A histidine set among glycines and alanines, in a loop that runs on to a tyrosine, is the most distinctive residue of this site on an ASCH domain-containing protein from Xanthomonadaceae. A 93-residue helical minibinder was varied against this target, and each mutant was compared with the parent sequence, meaning the best design up to that point. All complexes described here were modeled, and the binding outcomes are predictions drawn from them rather than measurements.

Target sequence: MTHVSTSYAIGQRWRCLGRHAAETPVLTINRIDQHPLGGEILHVSVTNAHIRHPGLRNGVITTFAHLPIIGQVLERSDAELVGQGMPDPAYLDGYHQWKQAFDAGHAGSYGIPLAEILDLIEMMLAKRDTGH

Starting binder: SKTMEELLRLIRSKAPFVEIGKIVAKNLGMERERQTVSFGFELNKSMREELLRRVEKLEREGKLSLSSILEAGKKVIRKWIRQALREIVKSML

Here is the predicted structure of the unmutated complex.
Amino acid sequence: MTHVSTSYAIGQRWRCLGRHAAETPVLTINRIDQHPLGGEILHVSVTNAHIRHPGLRNGVITTFAHLPIIGQVLERSDAELVGQGMPDPAYLDGYHQWKQAFDAGHAGSYGIPLAEILDLIEMMLAKRDTGH
Amino acid sequence: SKTMEELLRLIRSKAPFVEIGKIVAKNLGMERERQTVSFGFELNKSMREELLRRVEKLEREGKLSLSSILEAGKKVIRKWIRQALREIVKSML
């Protein structure tokens, strides 16, 4: 029996490759939107990250509530389905900010490996901190 | 060149930016940066419109070439990647 496509569902938890052996991120699918040009946007929470925040002494962000991705991120991150659970409502504030920007044409979703997304976020946090 | 002619045809016919962006990204080795930001209808329209404005300016200045069209495309792609990243970071806080 061959599965023709991968189906994503709210509540799925996917373990992904991080940037090093100690970073083993888990993505929880909280919401799935249909993209106007086709495809799905998966709104995930991230846990087990290790994002350095240089504005805080000993600051490391290990979770964040909202990251908008397409399914290729999971495919490109060696993702393994490791569980199911209830959506975490903590994503809603970030989702609404993103949705407002998305409808205005100023936001999108990620399509690269999760490890690269984490690097970009870390770089952006460092730039904002030094730009003060 | 054929690439320049195809890009101009797509830009002037208001093709979806995803098609234009694929050509720009391939010719400049930017496929990963383009994939960083998926697109919504409004984002594609804004990117396409900005690219058209940049190309029309280049044409008026007598600077239209494959190289200048690709550079304009690169700037549009990078601008919108930065905007999308700022919104993601903002949503984390």

## Mutant 1

R32→V + Q35→R + E87→D + M92→Y gave a predicted loss. The first two replacements lay in the binder's third helix and the others in its fifth. Neither this mutant nor the starting binder could be placed reliably on the target, so no contact explained the loss. The starting sequence remained the parent.

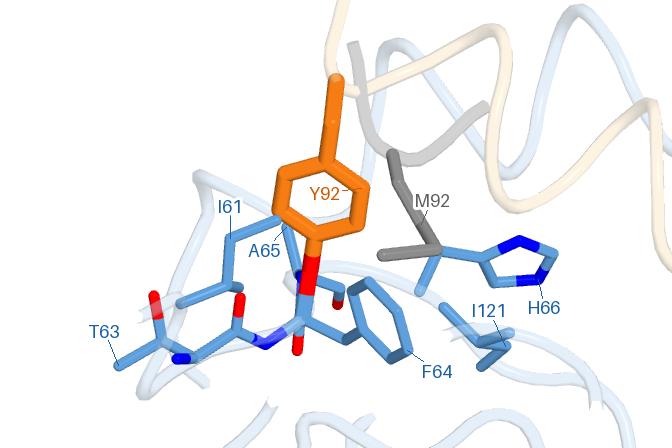
M92→Y near target F64, A65, H66 and I121, with the old side chain in gray, the new one in orange and target residues in blue. In every panel, a dashed line is a polar contact in that particular model; the text follows the consensus of the predictions, so the two can differ.

## Mutant 2

V89→K, alone in the fifth helix, reduced predicted binding. A small branched hydrophobic side chain became a long, positively charged one, but its surroundings were too uncertain to suggest why that hurt. The mutant was dropped.

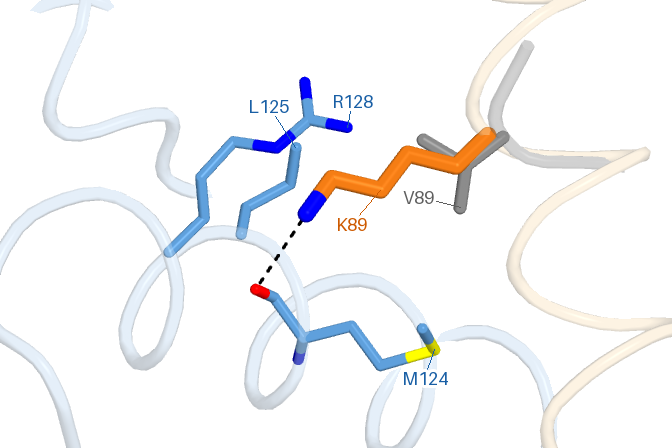
V89→K beside target M124, L125 and R128.

## Mutant 3

With Q83→E, predicted binding was about unchanged. This replacement added a negative charge to the fifth helix while preserving the side chain's shape. The binder's placement stayed unresolved, and the parent sequence was retained.

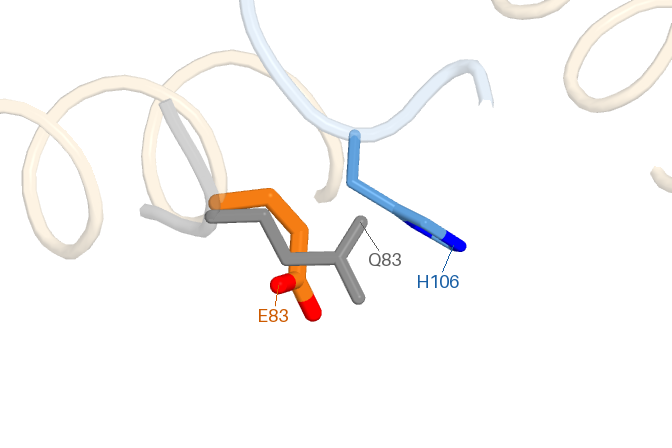
Q83→E beside target H106.

## Mutant 4

Predicted affinity fell with Q83→S + A84→D + E87→Y + I88→V. These replacements changed size and charge across neighboring turns of the fifth helix. Without a dependable model of the complex, the loss could not be traced to any of them, and none was kept.

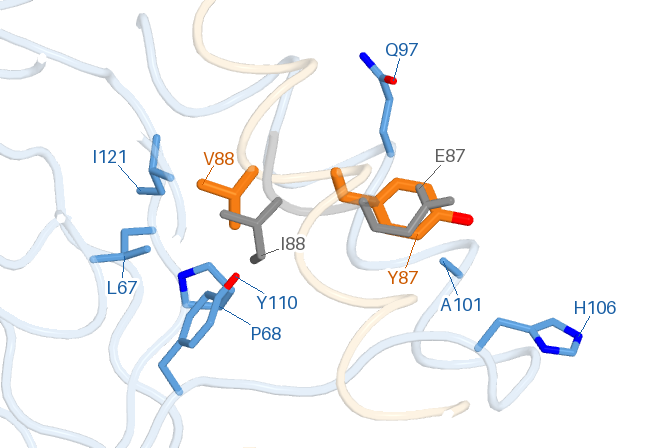
I88→V and E87→Y among target P68, Q97, A101, H106 and Y110.

## Mutant 5

V37→S + S38→N + A84→L + V89→H left predicted affinity roughly level. The first pair altered the binder loop between the third and fourth helices, and the second pair altered the fifth helix. Again there were no trustworthy contacts to interpret, and the parent sequence stood.

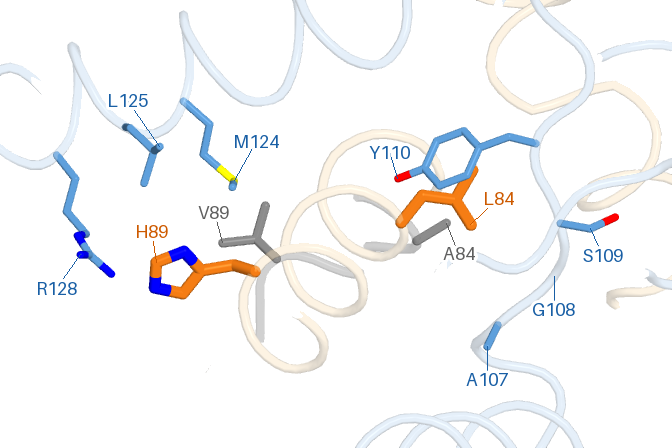
V89→H and A84→L with target A107, Y110, M124 and R128.

## Mutant 6

V18→Q + E42→R + S46→K + V89→K brought a predicted gain, and the binder now took a defined position on the target. In its fourth helix, R42 lay against target D103 and hydrogen-bonded to that residue's backbone. Binder K46 rested on target G105 and hydrogen-bonded to target H106 and the backbone of target A104. Q18, in the second helix, only grazed target L37, while binder K89 met target M124 but sat near the like charge of target R128.

Since V89→K alone had been unfavorable, the benefit probably involved the other replacements, though this mutant could not separate them. All four entered the new parent sequence.

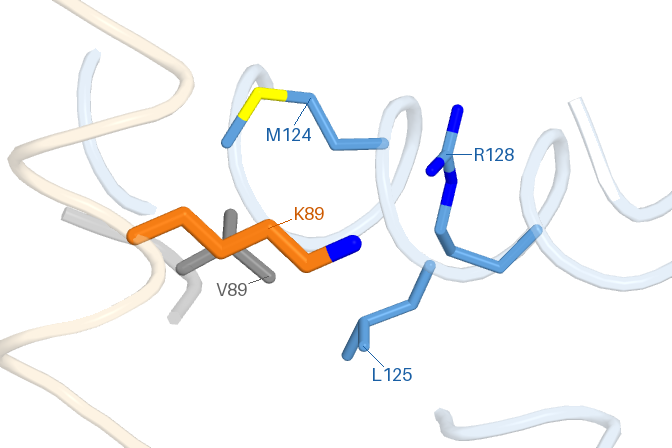
V89→K with target M124, L125 and R128.

## Mutant 7

F39→Y + G40→V + L43→T + M92→T caused a large predicted loss, and the binder could no longer be placed with confidence. In the parent, F39 and G40 had made only glancing contacts, L43 had leaned on target G105, and M92 had nestled among target F64, L67 and I121. A short, polar threonine would plausibly fill that hydrophobic patch poorly, and valine might strain a loop built around glycine. Neither effect was isolated, and the set was discarded.

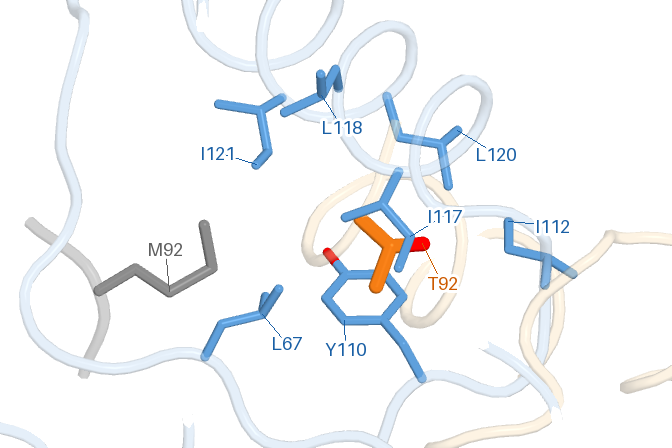
M92→T, laid onto the parent's pose, with target L67, Y110, I112 and I121.

## Mutant 8

Predicted affinity rose sharply with R32→K + R42→E. Binder K32 preserved the salt bridge that arginine had made with target E116. Position 42, returned to its starting glutamate, stayed against target D103 but gave up the backbone hydrogen bond.

These contacts did not explain so large a gain, particularly with two acidic residues now side by side, and neither replacement could be credited alone. Both were carried forward.

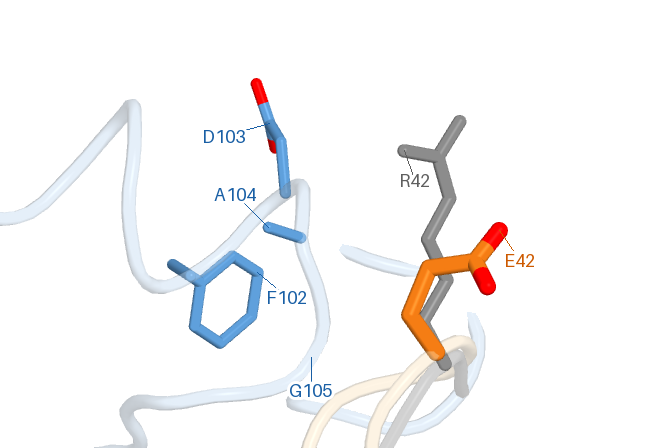
R42→E beside target F102, D103, A104 and G105.

## Mutant 9

Q35→M reduced predicted binding. Both side chains, projecting from the third helix, only brushed target R76, G111 and I112, so the contacts offered no clear cause. A polar amide may simply suit this edge of the interface better than a hydrophobic chain. Glutamine stayed.

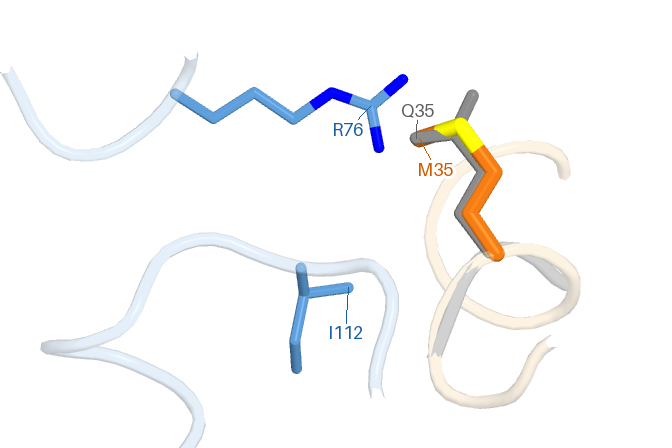
Q35→M near target R76 and I112.

## Mutant 10

A predicted loss followed K46→M. Lysine had hydrogen-bonded to target H106 and the backbone of target A104, whereas methionine merely skimmed target G105 and H106. Methionine has much of lysine's length but no amino group, which suggested that the charged, hydrogen-donating tip was what mattered. Such a tip suits the free backbone carbonyls where a target helix ends. K46 was retained.

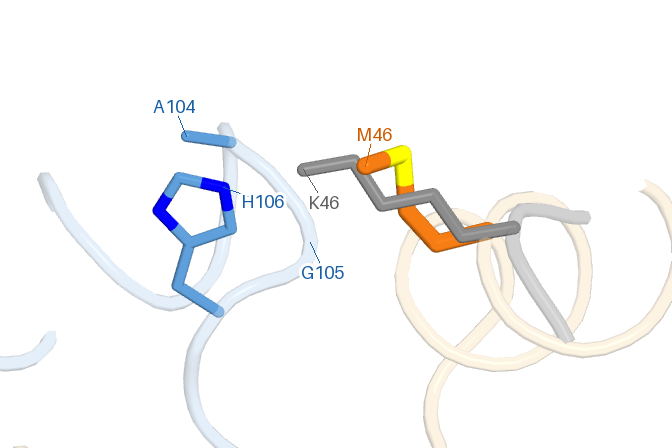
K46→M beside target A104, G105 and H106.

## Mutant 11

L43→G improved predicted binding. Removing this fourth-helix side chain left only a faint contact with target G105, but its neighbors gained: binder F39 settled against target A107, and binder E42 against target A104 and G105. In exchange, binder K46 lost its contact with target G105 and its hydrogen bond to target H106, and binder E87 also parted from that histidine.

One reading is that leucine's bulk had kept the surrounding residues from seating closely. G43 joined the parent sequence.

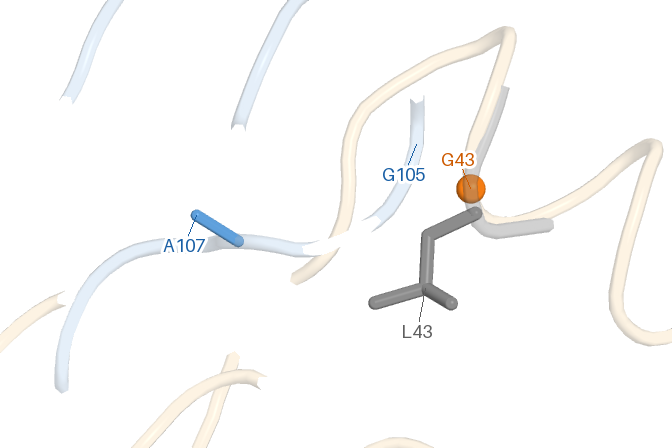
L43→G near target G105 and A107.

## Mutant 12

K32→N + Q83→S made little difference to predicted binding. Binder N32 lost the salt bridge to target E116 and scarcely reached target I112. Where binder Q83 had lain against target H106 and hydrogen-bonded to it, serine bonded to its backbone. New contacts, binder T36 with target I112 and binder L85 with target M124, may have compensated. The salt bridge appeared dispensable in this combination, but the parent sequence was kept.

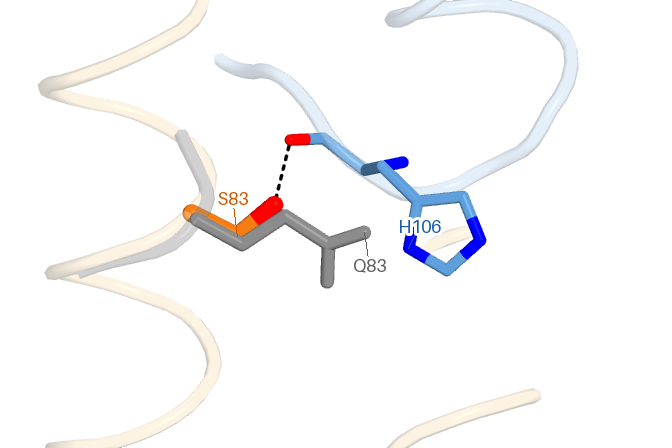
Q83→S beside target H106.

## Mutant 13

Predicted affinity fell steeply with S38→L + G40→T, both in the binder loop. Leucine kept serine's contact with target I70 and its main-chain hydrogen bond with target S109. Threonine pressed against target F102, which glycine had hardly reached.

Although the fifth helix picked up contacts, binder E42 came away from target D103 and A104, and binder N44 from target L37. Added bulk in the loop may have displaced the start of the fourth helix. Neither replacement was adopted.

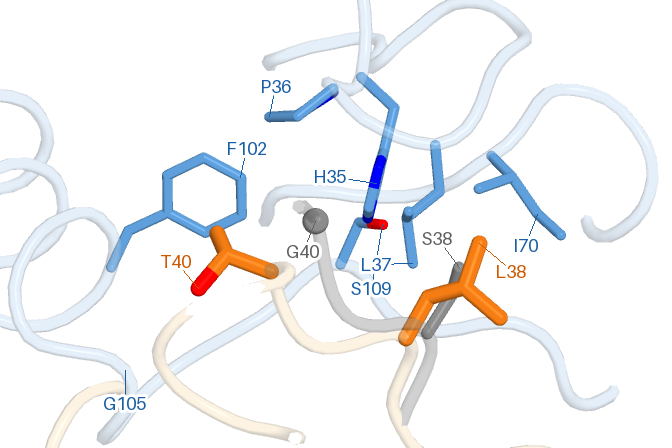
S38→L and G40→T among target L37, I70, F102 and S109.

## Mutant 14

Predicted binding held about steady with T36→K + F41→E. Binder K36 preserved the main-chain hydrogen bond with target G111 and added contact with target I112. Binder E41 lay against target P36 and L37 and bonded to the latter's backbone, where phenylalanine had made only a light touch. Meanwhile, binder S38 lost contact with target I70. The extra interactions brought no net advantage, and the parent sequence stood.

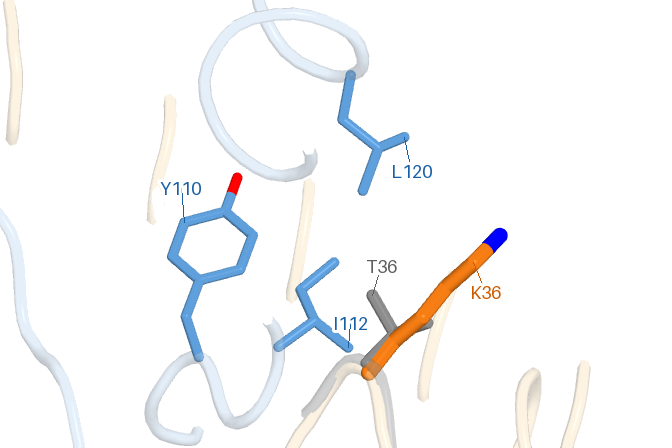
T36→K near target Y110, I112 and L120.

## Mutant 15

L85→F produced a predicted loss. Like leucine, the fifth-helix phenylalanine sat against target Y110, and it also reached target L120. Binder T36 gained contact with target I112 as binder S38 slipped off target I70. The larger, stiffer ring may have shifted an already snug fit, so that more hydrophobic surface did not help. Leucine was retained.

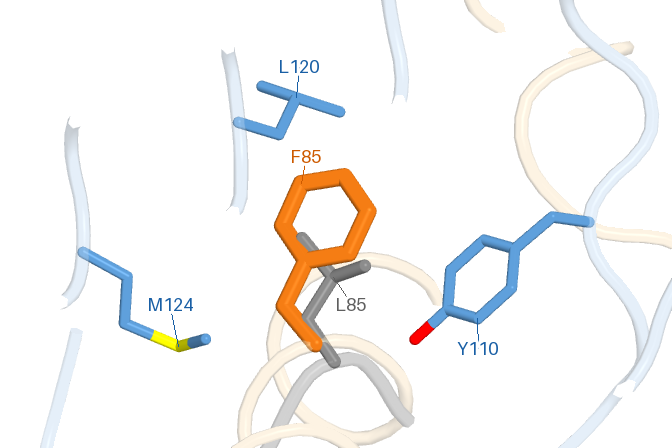
L85→F with target Y110, L120 and M124.

## Mutant 16

V37→R greatly reduced predicted binding. This binder loop valine had rested on target G108, while arginine lay against target I70, which binder S38 no longer contacted. Farther away, binder K89 gained target M124, but binder S91 lost target W98 and binder M92 lost target L67. A compact side chain can sit close over a glycine, and a long, charged one probably disturbed the seating of the wider interface. Valine stayed.

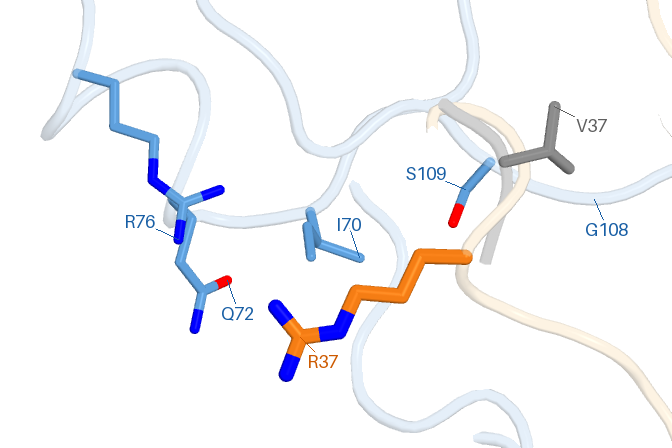
V37→R among target I70, Q72, R76, G108 and S109.

## Mutant 17

With G40→N, predicted affinity fell. Glycine had lightly touched target L37, G38 and F102, whereas asparagine lay against F102 and hydrogen-bonded to its backbone. The fifth helix also gained contacts with target Q97 and M124. Yet binder E42 lost target D103 and binder N44 lost target L37, as in mutant 13, and binder S38 left target I70.

This single replacement supported the inference that the loop needed glycine's small size or backbone freedom, consistent with the losses in the mutants carrying valine or threonine there. G40 was kept.

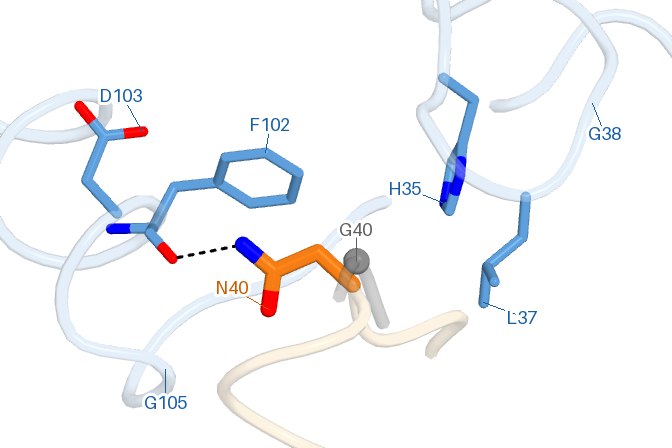
G40→N among target L37, G38, F102 and D103.

## The resulting design

The best design was mutant 11, whose predicted binding was greatly improved over the start. It carried V18→Q + R32→K + L43→G + S46→K + V89→K.

Final binder: SKTMEELLRLIRSKAPFQEIGKIVAKNLGMEKERQTVSFGFEGNKKMREELLRRVEKLEREGKLSLSSILEAGKKVIRKWIRQALREIKKSML

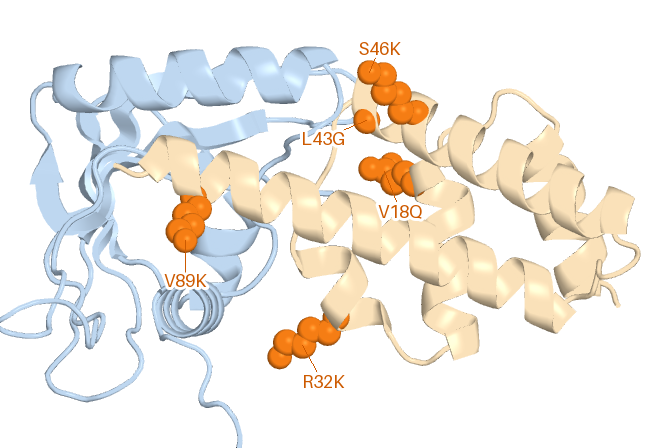
The final complex, with the target in pale blue, the binder in pale orange and the side chains that differ from the start as orange spheres.

## What the predictions favored

The favored binder followed the target loop from G105 to G111 closely. Binder T36 and S38 paired through their backbones with target G111 and S109, bonds that survived side-chain changes, while binder V37 and F39 covered target G108 and A107. The fifth helix supplied a hydrophobic face, with L85 and I88 against target Y110 and M92 among target F64, L67 and I121. Binder W80, Q83 and S91 added hydrogen bonds to target G105, H106 and H66, respectively, and binder K32 paired with target E116. Several of these roles rested on the modeled contacts alone.

On the binder, single replacements favored compact valine at 37, glycine at 40 and 43, polar glutamine at 35, leucine over an aromatic ring at 85, and a lysine at 46 able to bond to the target backbone. Positions 32, 36, 41 and 83 tolerated the paired changes of mutants 12 and 14. The predictions argued against a long, charged side chain at 37, added bulk at 40, and methionine in place of the polar residues at 35 and 46. Around the binder loop, they generally favored leaving room for a close fit over enlarging a side chain to gain another contact.